# A helical minibinder against a Bacillota transcriptional regulator

The target was a predicted transcriptional regulator from Bacillota, possibly a single domain of the full protein. Its binding site spanned helices and adjoining loops, mixing aromatic and aliphatic side chains with charged residues and accessible backbone groups.

Target sequence: MSVKNHLKEIRMREYLIESKSEFARFLEVNEHAYIKWENEKSAPSMEVALMVAKKLNKKVDDIWYLG

The binder was a 90-residue minibinder that met this site with its third and fourth helices.

Starting sequence: MSMRETLIELLEKLAAKYGKGSNVDKIIMAAANELKKRGDLDAAELMQVIMKQFREGLAGLTSAKQERAVYKVWRVVSRKIIRLAEAAKQ

Backbone model:
Amino acid sequence: MSVKNHLKEIRMREYLIESKSEFARFLEVNEHAYIKWENEKSAPSMEVALMVAKKLNKKVDDIWYLG
Amino acid sequence: MSMRETLIELLEKLAAKYGKGSNVDKIIMAAANELKKRGDLDAAELMQVIMKQFREGLAGLTSAKQERAVYKVWRVVSRKIIRLAEAAKQ
Repeated sequence: MSVKNHLKEIRMREYLIESKSEFARFLEVNEHAYIKWENEKSAPSMEVALMVAKKLNKKVDDIWYLG
Repeated sequence: MSMRETLIELLEKLAAKYGKGSNVDKIIMAAANELKKRGDLDAAELMQVIMKQFREGLAGLTSAKQERAVYKVWRVVSRKIIRLAEAAKQ
């Protein structure tokens, strides 16, 4: 069981932003870390996840879930 | 000038590139008009308001050319929001 997410769908389908780098800058997170999250190679800390969720006007479990 | 006012001016300038009353013009101007109803917004709020108007407009389009035009305008606008937000932090 691993942490999955909807970040690619949110970026591409809701925000219509093709660039991962630009989306990471919008979220005010490290670009390299964001790319790993979107590829499901890592997950953010609880604090960072809460900040991203707030920025996106979503709850954490709207973005991250156990797969 | 506030981020909101800057984006209103940008949207109106971009809309002027399309025929008055065209579907693309209407979508862009709907976003500009929505921003005019609001007080000052932060970058996240501006992104949400404008993208909602563009997504609603895209759902109503049947022309791929018009859809591509709206996506092109959105790329310009979203990049501007990001740059304005970065400038405000400095």

All structures and binding effects described here were computed, not measured. Each step compared one binder mutation with the baseline, the best design up to that point.

## The surface around target Phe26

The first mutation, A44I in helix 3, was predicted to diminish binding. Binder Ala44 had rested against target Phe26 and Lys55, and the isoleucine variant could not be placed reliably on the target. A branched side chain was probably too bulky for a space that suited a methyl group.

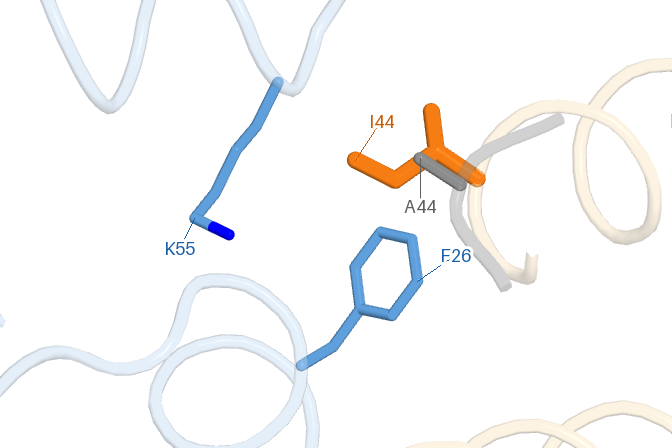
A44I beside target Phe26 and Lys55, with the old side chain in gray, the new one in orange and target residues in blue. Here and below, any dashes link polar atoms that lie close in one sampled model; the text counts only contacts that most of the models share.

One position earlier, A43L came out far behind in the prediction. Binder Ala43 had only grazed target Phe26, and no dependable binding mode emerged with leucine. So faint a contact did not explain the result, although the extra bulk may have disturbed nearby packing.

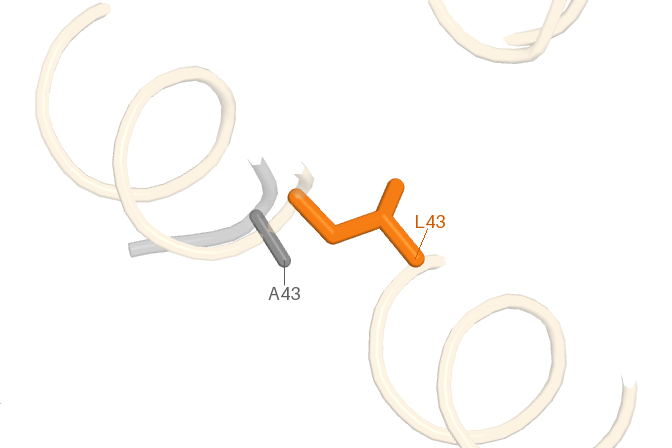
A43L, with no target residue near enough to be drawn.

In helix 4, I82V was strongly disfavored by the calculation. Binder Ile82 had lain against target Glu22 and Phe26, whereas the valine complex was uncertain. Valine is just one carbon smaller, which suggested that the full reach of isoleucine mattered. The starting design remained the baseline.

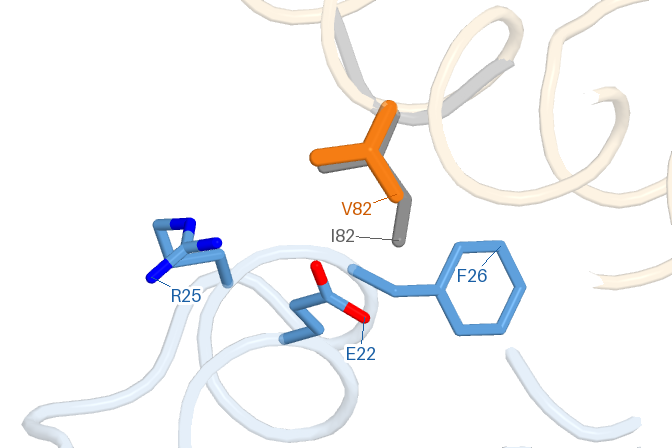
I82V laid onto the earlier design's pose, with target Glu22, Arg25 and Phe26.

## Target Tyr15 and Glu22

The Q48H variant, altered in helix 3, was predicted to bind better and became the baseline. Binder Gln48 had formed hydrogen bonds to target Tyr15 and the backbone of Leu56. His48 kept the Tyr15 bond, moved the backbone bond to target Lys55, and settled against Tyr15, Leu56 and Asn57. Its flat, polar ring seemed to add packing while preserving hydrogen bonding, apparently outweighing a lost salt bridge between binder Lys89 and target Glu28.

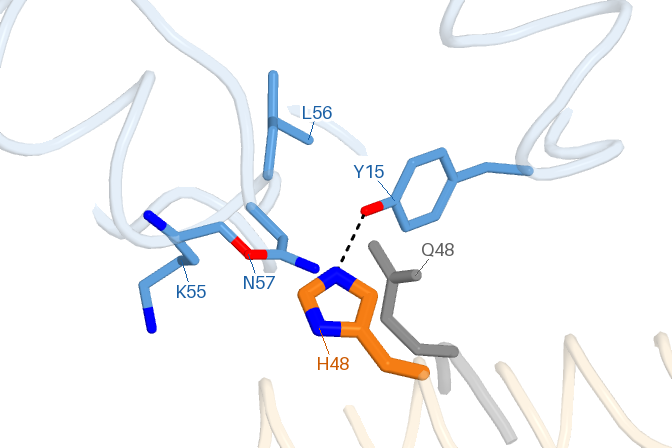
Q48H among target Tyr15, Lys55, Leu56 and Asn57.

Reversing a charge in helix 4 with R79D was expected to hurt badly. Binder Arg79 had leaned on target Glu22 and formed a salt bridge with it, while aspartate left the binder's placement in doubt. A short acidic side chain would plausibly both lose that contact and repel the glutamate.

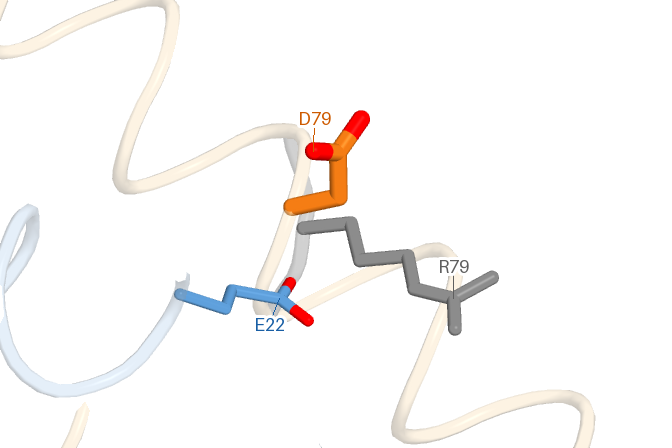
R79D shown with target Glu22.

The calculation also heavily disfavored H48M. The hydrogen bonds of binder His48 had tied it to target Tyr15 and the Lys55 backbone, and the methionine variant gave no trustworthy complex. Methionine's side chain cannot donate such bonds, so hydrophobic packing alone appeared insufficient here.

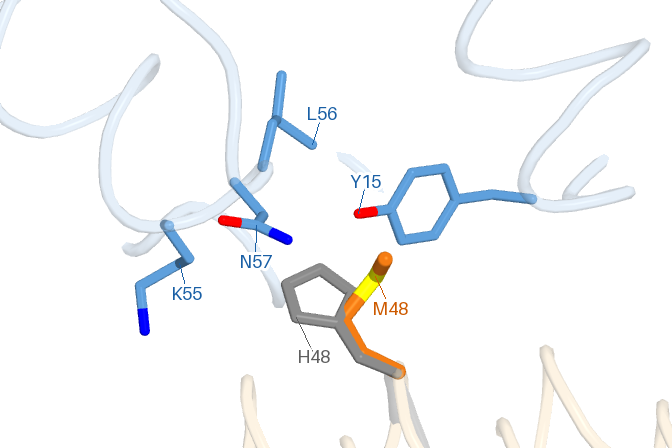
H48M laid onto the earlier design's pose, with target Tyr15, Lys55, Leu56 and Asn57.

Next door, M47L was predicted to diminish binding sharply. Binder Met47 had touched both Tyr15 and Phe26 of the target, but with leucine no arrangement was convincing. Both side chains are hydrophobic, so shape was the likelier cause: a slender, flexible chain can fit against aromatic rings where a forked one may not.

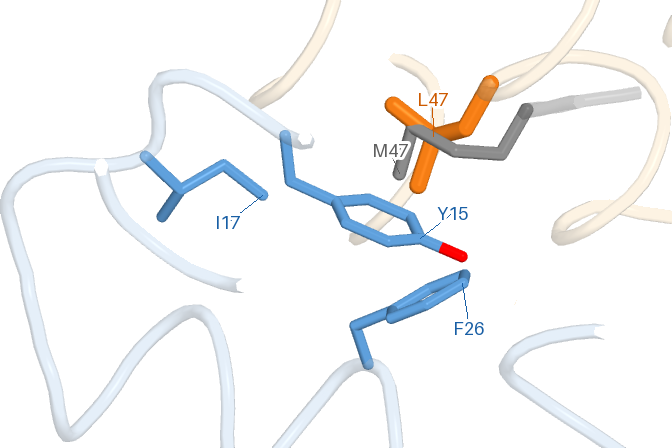
M47L near target Tyr15, Ile17 and Phe26.

A turn further along helix 3, M51W fell far behind in the prediction. Binder Met51 had sat against target Tyr15, and the variant's position on the target was unresolved. The large, rigid indole may have crowded this patch. The baseline still carried only Q48H.

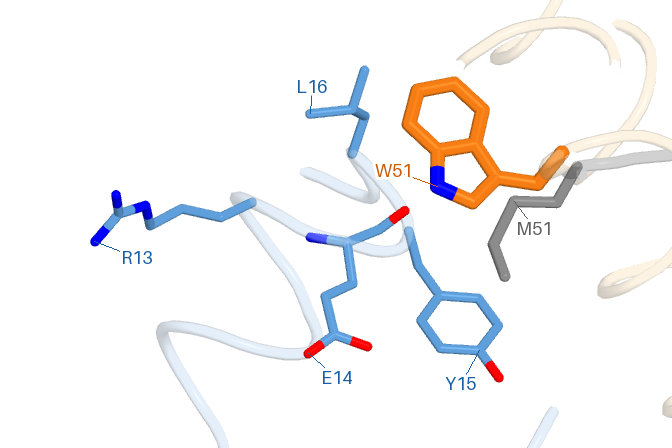
M51W with target Arg13, Glu14, Tyr15 and Leu16.

R79K left predicted binding about the same, and arginine was retained. Binder Lys79 still contacted target Glu22, though without the salt bridge. Read alongside R79D, this suggested that a long, positively charged side chain suited the position, while that particular bridge was dispensable.

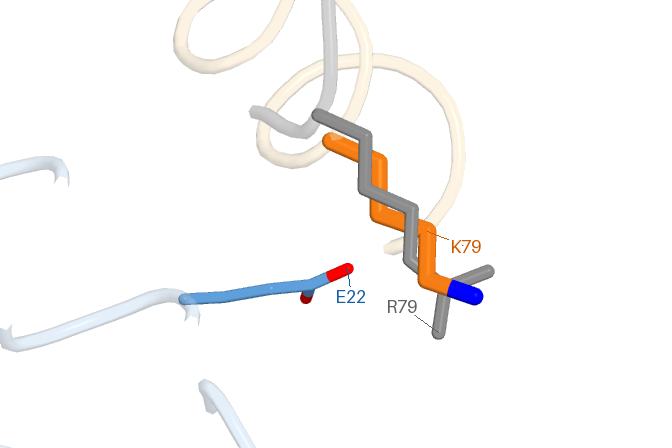
R79K beside target Glu22.

## The edge at target Glu28

A85Q, in helix 4, was predicted to boost binding greatly and joined Q48H in the baseline. Binder Ala85 had made no lasting contact with the target. Gln85 hydrogen-bonded to the backbone of target Arg25 and Phe26, bonded to Lys55, and lay against Glu28. Backbone groups near a helix end often lack partners, and an amide that both donates and accepts hydrogen bonds probably suited them and the lysine together. Elsewhere, binder Trp74 gained a bond to the target's Leu16 backbone, and binder Lys89 recovered its salt bridge with target Glu28.

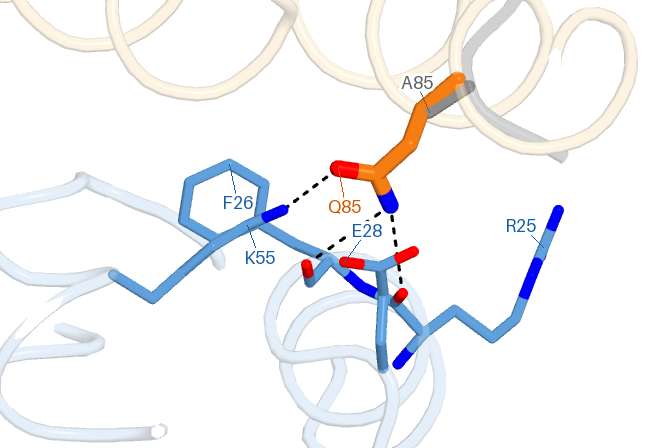
A85Q among target Arg25, Phe26, Glu28 and Lys55.

Near the binder's C-terminus, K89R came out roughly level in the prediction and was not adopted. Lysine and arginine each formed a salt bridge with target Glu28, so either positive group seemed adequate.

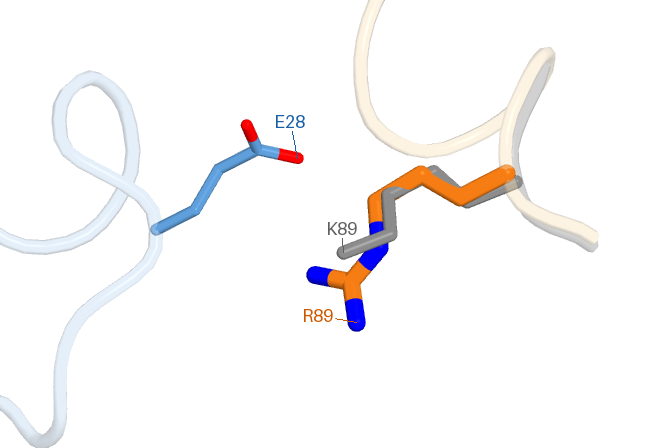
K89R shown with target Glu28.

## Target backbone groups across the site

H48R was favored by the calculation and entered the baseline alongside A85Q. In the preceding baseline, the contacts of binder His48 had narrowed to packing and hydrogen bonding with target Tyr15. Arg48 gave up that hydrogen bond but lay along target Tyr15 and Asn57 and bonded to the Lys55 backbone. Its length probably let it cover the aromatic ring while its polar tip reached the main chain.

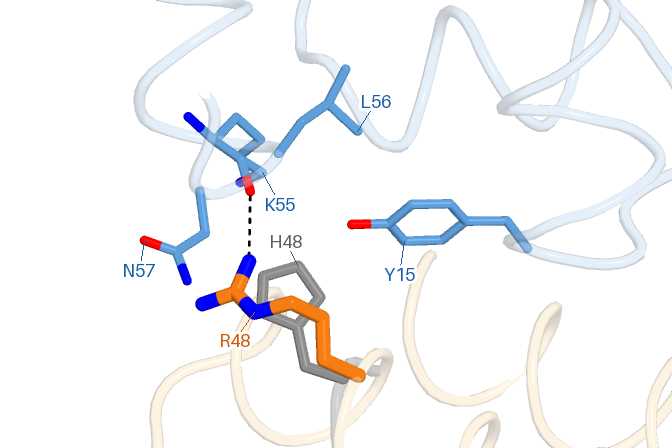
H48R with target Tyr15, Lys55, Leu56 and Asn57.

The R55Y variant, changed in helix 3, was predicted to bind worse. Like binder Arg55, the tyrosine touched target Glu14 and Leu16, and it added hydrogen bonds to the backbone of Arg13 and Glu14. However, binder Met47 lost contact with target Ile17, and binder Trp74 lost its bond to the Leu16 backbone. Those losses, perhaps with the removal of a positive charge near Glu14, may have outweighed the local gains.

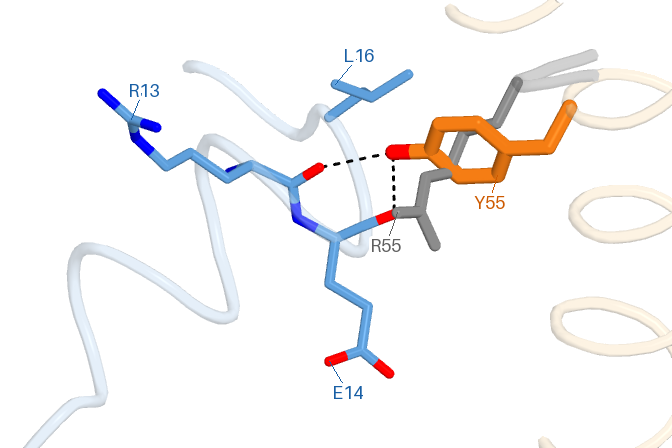
R55Y near target Arg13, Glu14 and Leu16.

In helix 4, W74Y made little predicted difference, so tryptophan stayed. Binder Trp74 had covered target Leu16 and bonded to the backbone of Tyr15 and Leu16. Tyrosine kept only the Tyr15 bond but nestled against both residues. Either aromatic hydrogen-bond donor appeared able to serve.

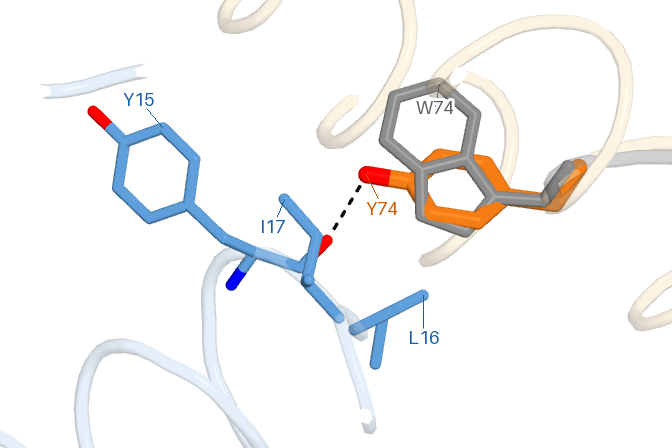
W74Y beside target Tyr15, Leu16 and Ile17.

R48N was expected to hurt and was set aside. Binder Asn48 hydrogen-bonded to target Tyr15 but lacked arginine's packing against Tyr15 and Asn57 and its bond to the Lys55 backbone. Asparagine was presumably too short, consistent with a position that rewarded reach and packing as well as polarity.

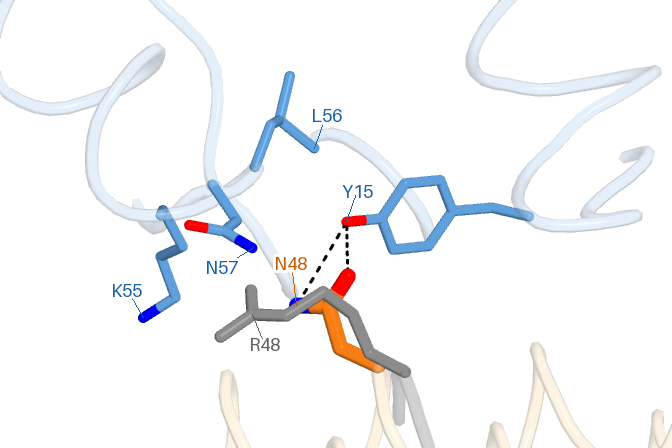
R48N among target Tyr15, Lys55, Leu56 and Asn57.

With Q85H, the design was predicted to bind far worse. Binder His85 still touched target Glu28 and formed hydrogen bonds with Glu28 and Lys55, but glutamine's bonds to the Arg25 and Phe26 backbone were gone. This pointed to those backbone bonds as the likely source of glutamine's advantage.

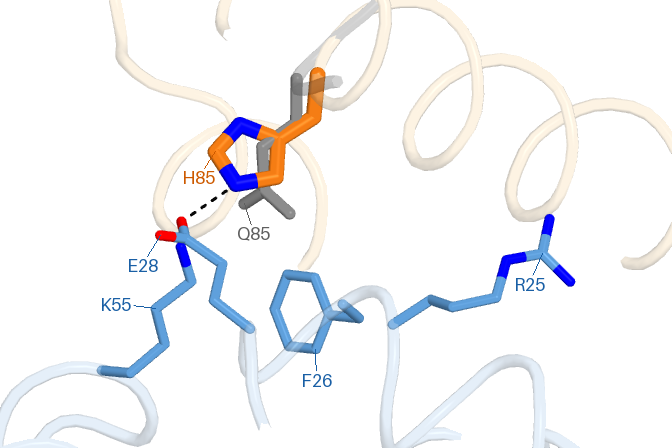
Q85H with target Arg25, Phe26, Glu28 and Lys55.

## The interface as a whole

The best design carried Q48R and A85Q relative to the start. It was predicted to bind far better than the starting design, and its interface was modelled with confidence.

Final sequence: MSMRETLIELLEKLAAKYGKGSNVDKIIMAAANELKKRGDLDAAELMRVIMKQFREGLAGLTSAKQERAVYKVWRVVSRKIIRLQEAAKQ

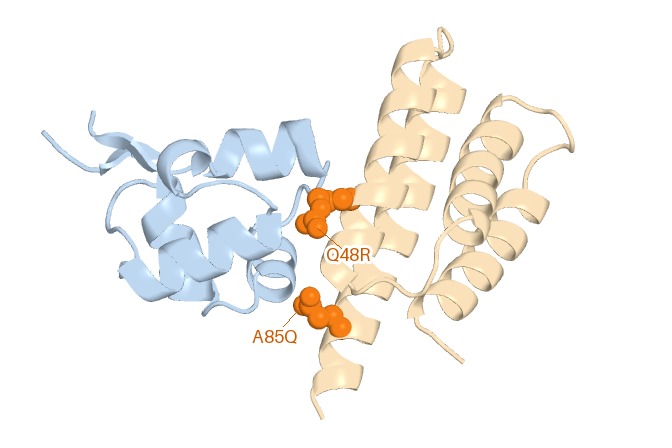
The whole final complex, with the target in pale blue, the binder in pale orange and side chains that differ from the start as orange spheres.

The predictions favored a closely fitted hydrophobic center over target Tyr15 and Phe26, built from small alanines at binder positions 43 and 44, flexible methionines at 47 and 51, and isoleucine at 82. Around it, they favored polar side chains able to reach the target's backbone: glutamine at 85, and arginine ahead of histidine at 48. They allowed more freedom at 74, which took tryptophan or tyrosine, and at 79 and 89, where either lysine or arginine could face the target's glutamates.

The same predictions argued against enlarging, trimming or branching the central side chains, or placing an acid opposite target Glu22. They also disfavored a nonpolar or short residue at binder position 48, and substitutions such as Tyr55 or His85 that made new hydrogen bonds while giving up existing ones to the target's backbone.